# Reading substitutions in a minibinder against a DUF2249 domain-containing protein

The target is a DUF2249 domain-containing protein, possibly shown only in part: MSNVMFTSNEAEADAVHEIEQNYAEHSGAMAAKAEALIAAMARGDESWESARDDLSTWATASVTPALTAEAAHVITAAKQLTKTRSLAEAVDAEIAILTSLLREVAGANDGIRAAASARAARSVFDLHANNMTVRLVPLLAGESSVSLAELWTQVTSTATDAAPMNPETSTQTDRSPSTPADDHAHSCTCGESDGPEHPELDVRTVPHAIRHATVFGALDSVSSGDGMILVAPHDPLPLLAQIDQRYSGGFSVEYLERGPEAWRLDFVRA

The starting binder has 74 residues: DIYVRITVDDLTFEQLEAIMREAFAEFGGRPERVHPRPSDYPNSIEFVAENRDDVEEVARRIFELEEERRALNL

Backbone model:
């Protein structure tokens, strides 16, 4: 389904783009990290604690500072306008719920509770991202008394200051000092799990405007040697071409299912 | 001026370029009314138009071309 966006000048158009890109990247990363935790639990893999900590560390460094900054600047400005005040209060409440869920993930001592809270956080984040990008941002972009470009500059400035010098990326160094004789971590399928080897990201429900960027955010979260299964509503040939270009062929792809209702593709990062 | 972005469904880069060429050909002699912009968004066509009627005309043409390509299974 096609989507139409309007802005009154180039600076506002660029700000809308940057805002949408930021939400899409976070949405994809949140989805990938939540699905990794769920997959660890489904396999009976005791590494759920590592997946929980990875999500929580990333959220603390990236998501929470961004949400705090948008509340301070964008949402505060929207509360001053009659036509956006009610929506601004609603999306502000979403931030409170999301913050609480992320805290629950970080503090979970039980894998089921961790996975449930992570799945819920993903859903609330996607709702928030949709309300911001589809509803609030377009209204602000059309409001002559507000500069969305200036507000977004304040958000990025504040978020950067709040997330200092801890560049935790999904590129976990293989700081495992005992690099196995080889990475035939093949290896031992001693886990005997019947679940899928890689977490699944179903994009059939992802809004069309951000679907490709969401996939890029998720793939960025995949470490070397790890993978992700993409579930699409049709053969995603344009997306595959963009992925190959974006990652310089760094992902290998295998079709696990070819429709008619779902195309499942297994991406493995070299 | 009105800055517009239209997201179209799952097209190859070649298909997207073809749609852009065809949709904007009618306005090539009147660049002050409608002109395309580069877009960093996948599956997106961006342009600037002077007024709402021009936006609607270009958008209608873009959607017609998208539907033609879908009907031809291209």
């Amino acid at each position: 389904m096609s989507n139409v966006m309007f802005t009154s000048n180039e600076a506002e158009a660029d700000a809308v783009h940057e805002i949408e890109q930021n939400y899409a990247e976070h949405s994809g990363a949140m989805a990938a990290k939540a699905e990794a935790l769920i997959a660890a639990m489904a396999r009976g893999d005791e590494s759920w604690e590592s997946a929980r900590d990875d999500l929580s560390t990333w959220a603390t460094a990236s998501v929470t500072p961004a949400l705090t900054a948008e509340a301070a600047h964008v949402i505060t400005a929207a509360k001053q306008l009659t036509k956006t005040r009610s929506l601004a209060e609603a999306v502000d409440a979403e931030i409170a719920i999301l913050t609480s869920l992320l805290r629950e993930v970080a503090g979970a001592n039980d894998g089921i509770r961790a996975a449930a809270s992570a799945r819920a956080a993903r859903s609330v984040f996607d709702l928030h991202a949709n309300n911001m990008t589809v509803r609030l941002v377009p209204l602000l972009a059309g409001e002559s008394s507000v500069s969305l470009a200036e507000l977004w500059t304040q958000v990025t400035s504040t978020a950067t200051d709040a997330a200092p010098m801890n560049p935790e990326t999904s590129t976990q160094t293989d700081r495992s000092p005992s690099t196995p004789a080889d990475d035939h971590a093949h290896s031992c399928t001693c886990g005997e799990s019947d679940g899928p080897e890689h977490p699944e990201l179903d994009v059939r429900t992802v809004p069309h405007a951000i679907r490709h960027a969401t996939v890029f955010g998720a793939l960025d979260s995949v470490s070397s040697g790890d993978g992700m299964i993409l579930v699409a509503p049709h053969d995603p040939l344009p997306l595959l071409a963009q992925i190959d270009q974006r990652y310089s062929g760094g992902f290998s792809v295998e079709y696990l299912e070819r429709g008619p209702e779902a195309w499942r593709l297994d991406f493995v990062r070299a | 001026d009105i800055y517009v972005r239209i997201t179209v469904d799952d097209l190859t880069f070649e298909q997207l370029e073809a749609i852009m060429r065809e949709a904007f050909a009618e306005f090539g002699g009147r660049p002050e009314r409608v002109h395309p912009r580069p877009s960093d968004y996948p599956n997106s066509i961006e342009f600037v138009a002077e007024n709402r009627d021009d936006v609607e005309e270009v958008a209608r043409r873009i959607f017609e071309l998208e539907e033609e390509r879908r009907a031809l299974n291209l």

The site combines a strand near the target's N-terminus, N3 to T7, with a neighbouring helix bearing E10, A13, H17, E20 and Q21. More distant parts of the target chain, including H212 and Q242, lie alongside. At the start, the binder's first strand pairs with the target strand through backbone hydrogen bonds, its second helix meets target S2 and F6, and a loop containing binder R37 and Y41 reaches the target helix.

Nothing here has been assayed, and every structure and effect on binding is a model's prediction. Each design makes one substitution in the parent, meaning the best design so far, and is compared with it.

## Y3N

Would you expect Y3N to loosen this binder's hold on the target? Yes, the predicted hold loosens.

Binder Y3 sits in the first strand, where its backbone hydrogen-bonds to target T7 and the residue lies along target T7, S8, N9, E10 and A13. With asparagine there is no reliably placed complex to inspect. A plausible reading is that a small polar amide makes a poor cover for this patch, where the target's strand gives way to its helix. The starting design remains the parent.

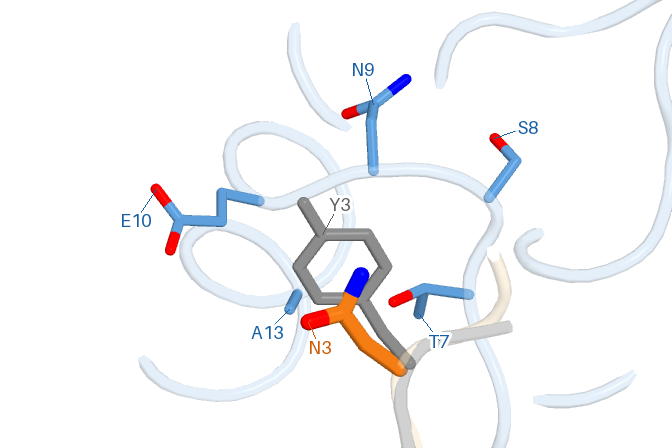
Y3N beside target T7, S8, N9, E10 and A13, with the old side chain in gray, the new one in orange and target residues in blue. In every panel, a dashed line is a polar contact in that particular model; the text follows the consensus of the predictions, so the two can differ.

## I6Y

Is binding lost with I6Y? Yes, computed binding declines.

Binder I6, in the same strand, rests against target V4. Isoleucine is branched at its beta carbon, which suits a strand, and offers a compact nonpolar partner for valine. The tyrosine design finds no dependable position on the target, perhaps because the long ring crowds the paired strands. Isoleucine stays.

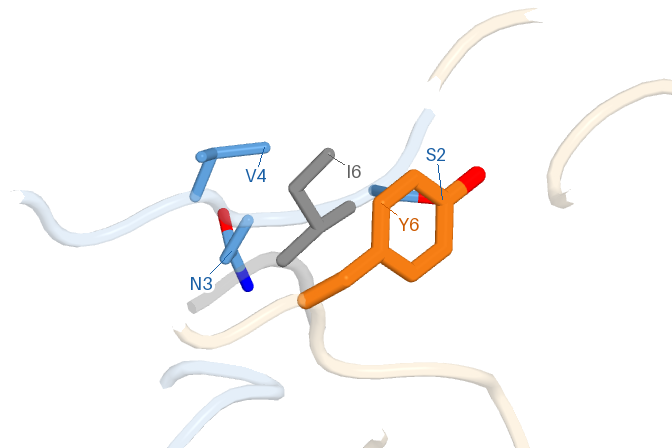
I6Y with target S2, N3 and V4.

## R52Y

Is the R52Y design a stronger or weaker binder than the parent? Weaker, by prediction.

Binder R52 reaches from the second helix to target F6. Arginine can lay its flexible chain and flat charged tip against an aromatic ring. Tyrosine might seem a natural partner for phenylalanine, yet the model cannot place this design with any certainty. The rigid ring may be unable to adopt the angle that arginine reaches, and the substitution is dropped.

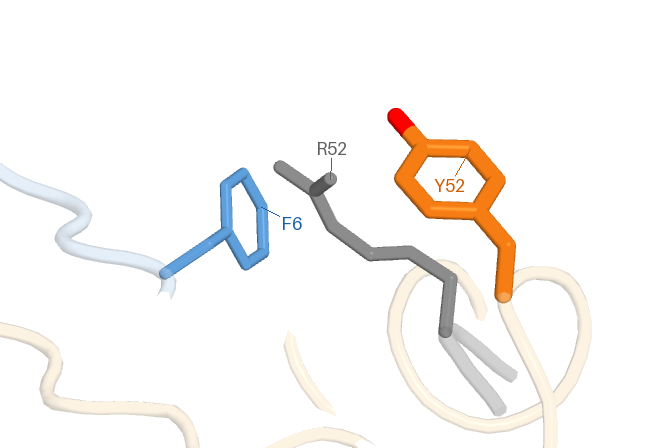
R52Y and target F6.

## R37Y

If you tried R37Y, what outcome for binding would you anticipate? The prediction is a decline.

In the parent, the binder's loop residue R37 forms salt bridges with target E10 and D14. Tyrosine removes the charge and puts a bulky ring beside the helix, and no trustworthy binding mode emerges. This design alone cannot tell us whether the missing charge or the new shape is responsible. The parent is unchanged.

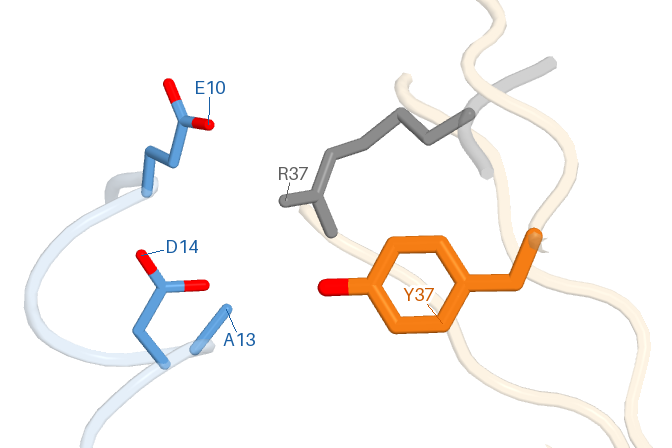
R37Y near target E10, A13 and D14, with the variant laid onto the parent's pose.

## R37H

Would you expect R37H to loosen the binder's hold? No, the model has it tightening.

Histidine also gives up the salt bridges to target E10 and D14, and only grazes target H17. Elsewhere, binder I2 gains contact with target F6 and binder D40 with target Q21. Binder T7 leaves target H208, and binder Y41 loses its hydrogen bond to target H17.

Those salt bridges are therefore dispensable, and lost charge alone is unlikely to explain the tyrosine result. The smaller histidine ring may let the loop settle in a way that neither longer side chain allows. R37H is carried forward in the new parent.

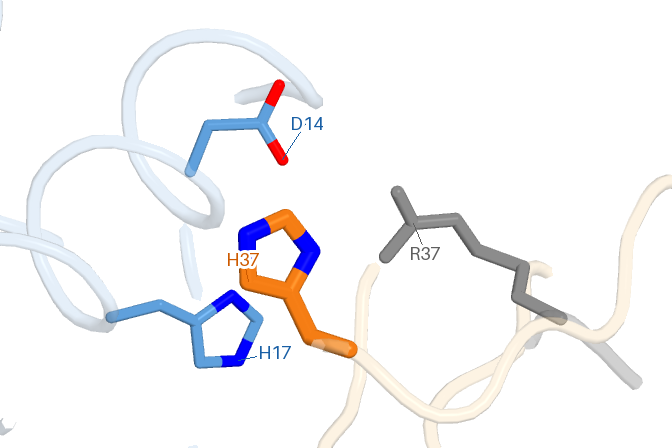
R37H near target D14 and H17, with the old binder laid onto the new pose.

## E46Q

Is binding lost with E46Q? Yes, it is predicted to fall.

Binder E46, in the second strand, hydrogen-bonds to target H17. Glutamine is nearly the same shape but neutral. It loses that bond and merely brushes target A13, while binder Y41 loses contact with target E20. A carboxylate is a stronger hydrogen-bond acceptor than an amide, which probably makes it the better partner for this histidine. Glutamate is retained.

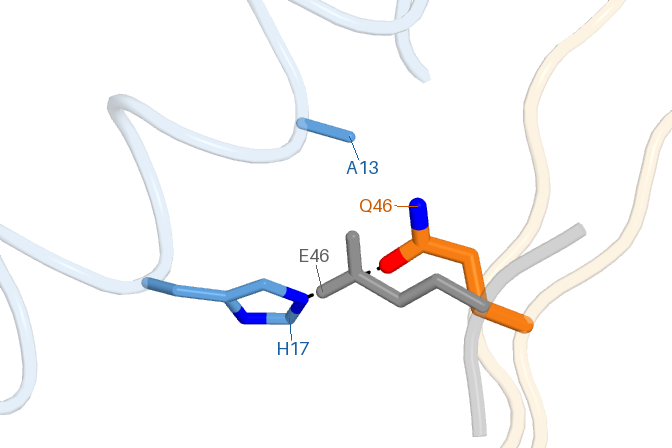
E46Q with target A13 and H17.

## Y3P

Is the Y3P design a stronger or weaker binder than the parent? Stronger, as modelled.

In this parent, binder Y3 bonds through its backbone to target T7 and touches target N9 and E10. Proline keeps the T7 bond and the N9 contact but lets go of E10. It has no backbone NH, though its carbonyl can still accept a hydrogen bond. Binder D9 gains a bond to the backbone of target S2, binder E56 meets target F6, and binder D40 parts from target Q21.

Evidently position 3 does not need a large aromatic ring. Proline may help by restraining the backbone and supplying a small nonpolar surface, which asparagine, tried in an earlier parent, would not do. Y3P joins R37H in the parent.

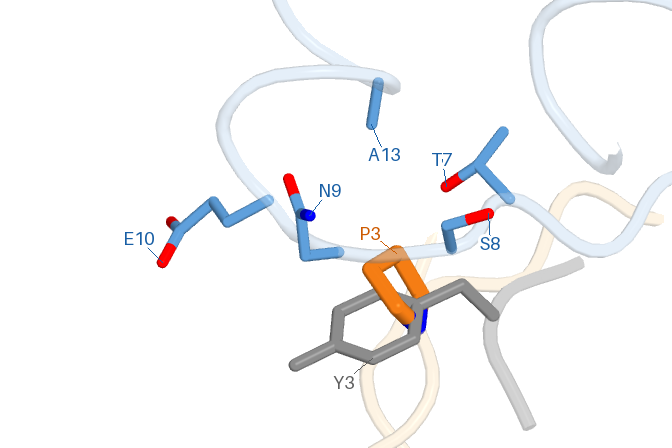
Y3P beside target T7, S8, N9, E10 and A13.

## E66W

What would you anticipate for binding if you tried E66W? A steep decline is predicted.

Binder E66, in the second helix, hydrogen-bonds to target S2. Tryptophan replaces a good acceptor for the serine with a large, mostly nonpolar ring system, and the complex no longer has a well-defined arrangement. The lost bond, the added bulk or both could be responsible. E66 stays.

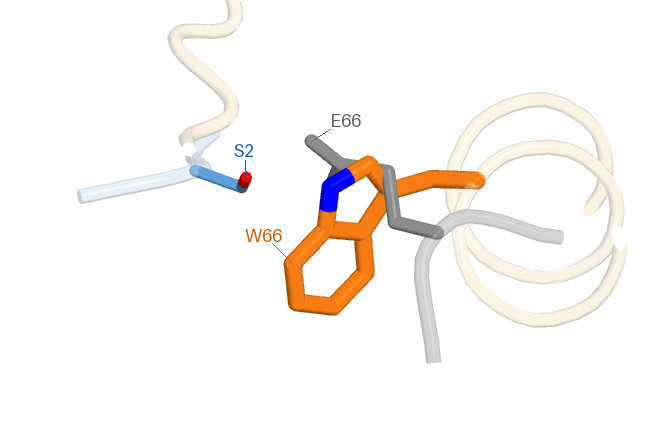
E66W by target S2, with the variant laid onto the parent's pose.

## G29E

Would you expect G29E to loosen the hold on the target? Yes, the computed hold loosens greatly.

Binder G29 lies in a loop and has no persistent contact with the target, yet the glutamate design cannot be positioned reliably. The contacts do not explain this. Glycine can take backbone angles that strain other residues, so the binder's own fold may depend on it. The glycine is kept.

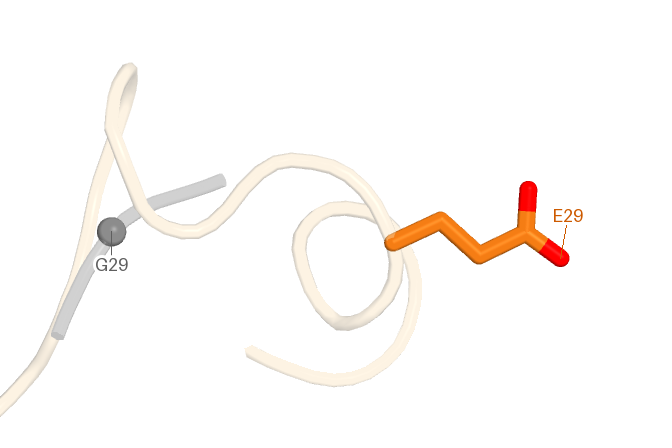
G29E, with the variant laid onto the parent's pose and no target residue close enough to draw.

## Y41G

Is binding lost with Y41G? No, predicted binding is about preserved.

In the starting design, binder Y41 touched target H17 and E20, but in the present parent this loop residue has no lasting partner. Glycine makes only a glancing contact with target H208. Removing the whole ring seems to cost little because it has already stopped contributing, so a residue's role needs rechecking as a design changes. With no clear gain, the parent keeps Y41.

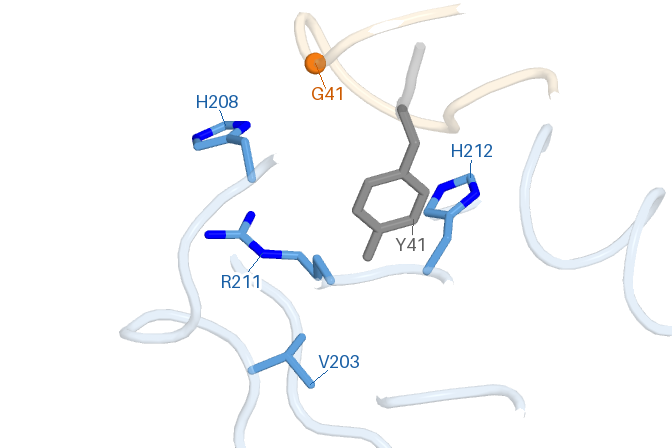
Y41G with target V203, H208, R211 and H212.

## P38I

Is the P38I design a stronger or weaker binder than the parent? It is expected to be weaker.

Binder P38 just skims target Q242, and isoleucine holds no regular contact at all. Binder P3 gains target A13, while binder E56 loses target F6. So faint a contact at position 38 hardly accounts for the decline. Proline may instead matter by shaping the loop, and it stays.

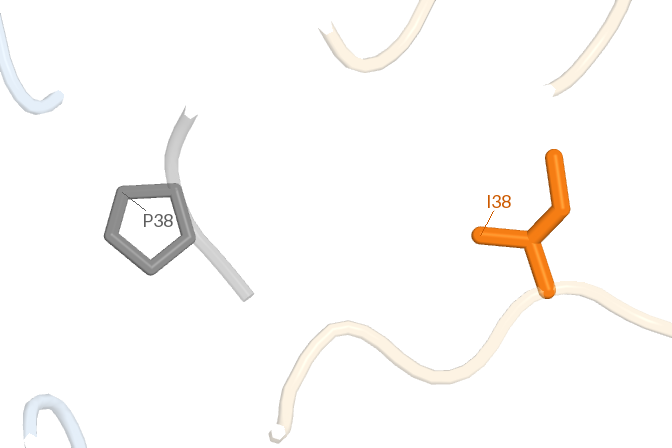
P38I, with the old binder laid onto the new pose and no target residue near enough to show.

## S39L

If you tried S39L, what would you anticipate for binding? The model predicts an improvement.

Binder S39 has no consistent partner on the target, whereas leucine lies against target E20 and Q21. Both have polar tips, but their methylene groups offer a surface that a nonpolar side chain can cover.

The binder also shifts on the target. Its H37 now hydrogen-bonds to target E20 and its P3 touches target A13, while its D9 loses the bond to the backbone of target S2. The gain plausibly reflects both the leucine contact and this repositioning. S39L is carried forward with R37H and Y3P.

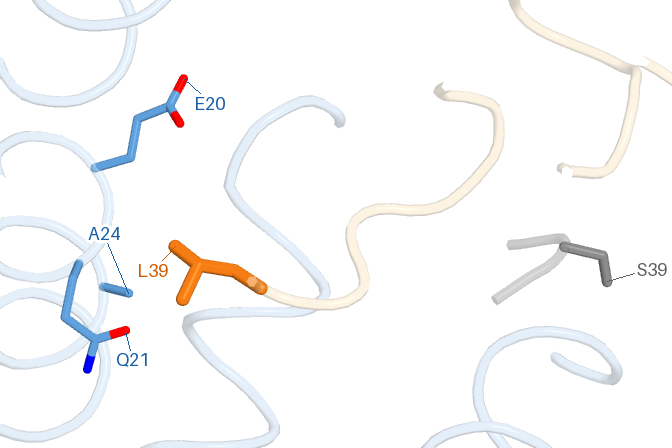
S39L with target E20, Q21 and A24, the old binder laid onto the new pose.

## D40E

Would you expect D40E to loosen the binder's hold? No, the modelled hold is about the same.

Binder D40 now leans against target Q242 and hydrogen-bonds to it through its backbone. Glutamate keeps the bond and the negative charge but loses the close packing. A bond made by the backbone can survive a change of side chain, which may explain the tolerance. The parent keeps D40.

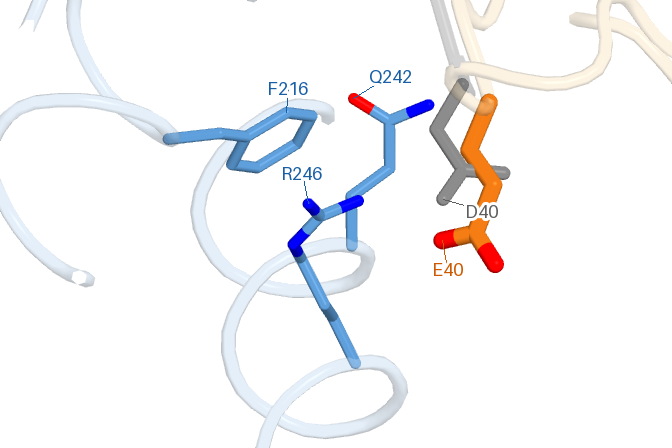
D40E among target F216, Q242 and R246.

## D9P

Is binding lost with D9P? Yes, predicted binding falls sharply.

Binder D9, in the loop after the first strand, touches target M1 and hydrogen-bonds to its backbone. Proline touches target M1 and S2 but loses the bond. With neither a carboxylate nor a backbone NH, it is poorly equipped for that polar role, and it may also distort the loop. The residue that helps at position 3 hurts here, and D9 stays.

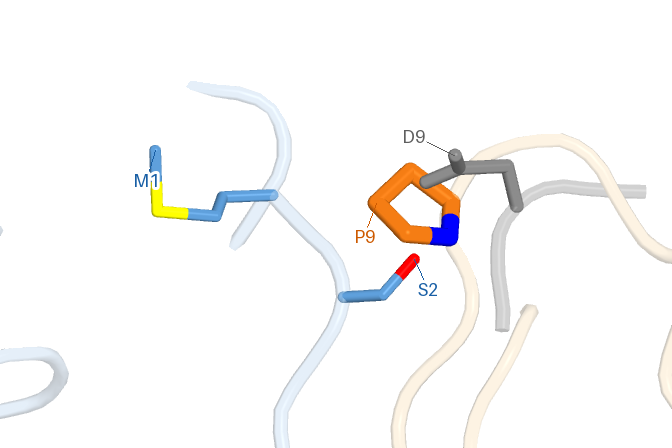
D9P with target M1 and S2.

## What this target wants from a binder

The best design carries Y3P, R37H and S39L. Its predicted binding is far better than that of the starting design, and its interface is modelled with confidence: DIPVRITVDDLTFEQLEAIMREAFAEFGGRPERVHPHPLDYPNSIEFVAENRDDVEEVARRIFELEEERRALNL

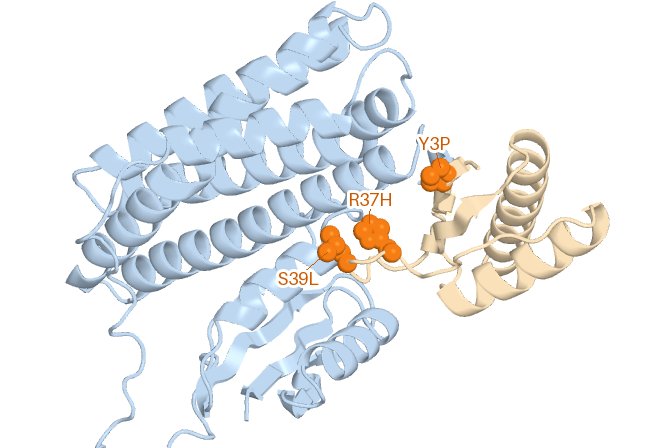
The whole final complex, with the target in pale blue, the binder in pale orange and the side chains that differ from the start as orange spheres.

The predictions favor a paired strand as the core of the interface, with binder P3, R5 and T7 bonding backbone to backbone with target T7, M5 and N3. Proline does best of the residues tried at binder position 3, and compact isoleucine suits position 6 against target V4. Target F6 is surrounded by binder I2, V4, R52, V55 and E56, while binder F63 covers target S2 to V4.

Along the target helix, the predictions favor histidine at binder position 37 and leucine at 39 by target E20 and Q21, with glutamate at 46 for target H17. Binder R5 and R33 form salt bridges with target E20 and E10 respectively, though neither is varied here. At the target's N-terminus, acidic binder D9 and E66 supply hydrogen bonds to M1 and S2.

The modelled results argue against tyrosine at binder positions 6, 37 and 52, tryptophan at 66, amide side chains at 3 and 46, and proline at 9. They also favor keeping binder G29 and P38, probably for the shape of their loops. Binder positions 40 and 41 tolerate the substitutions tried, without a predicted gain.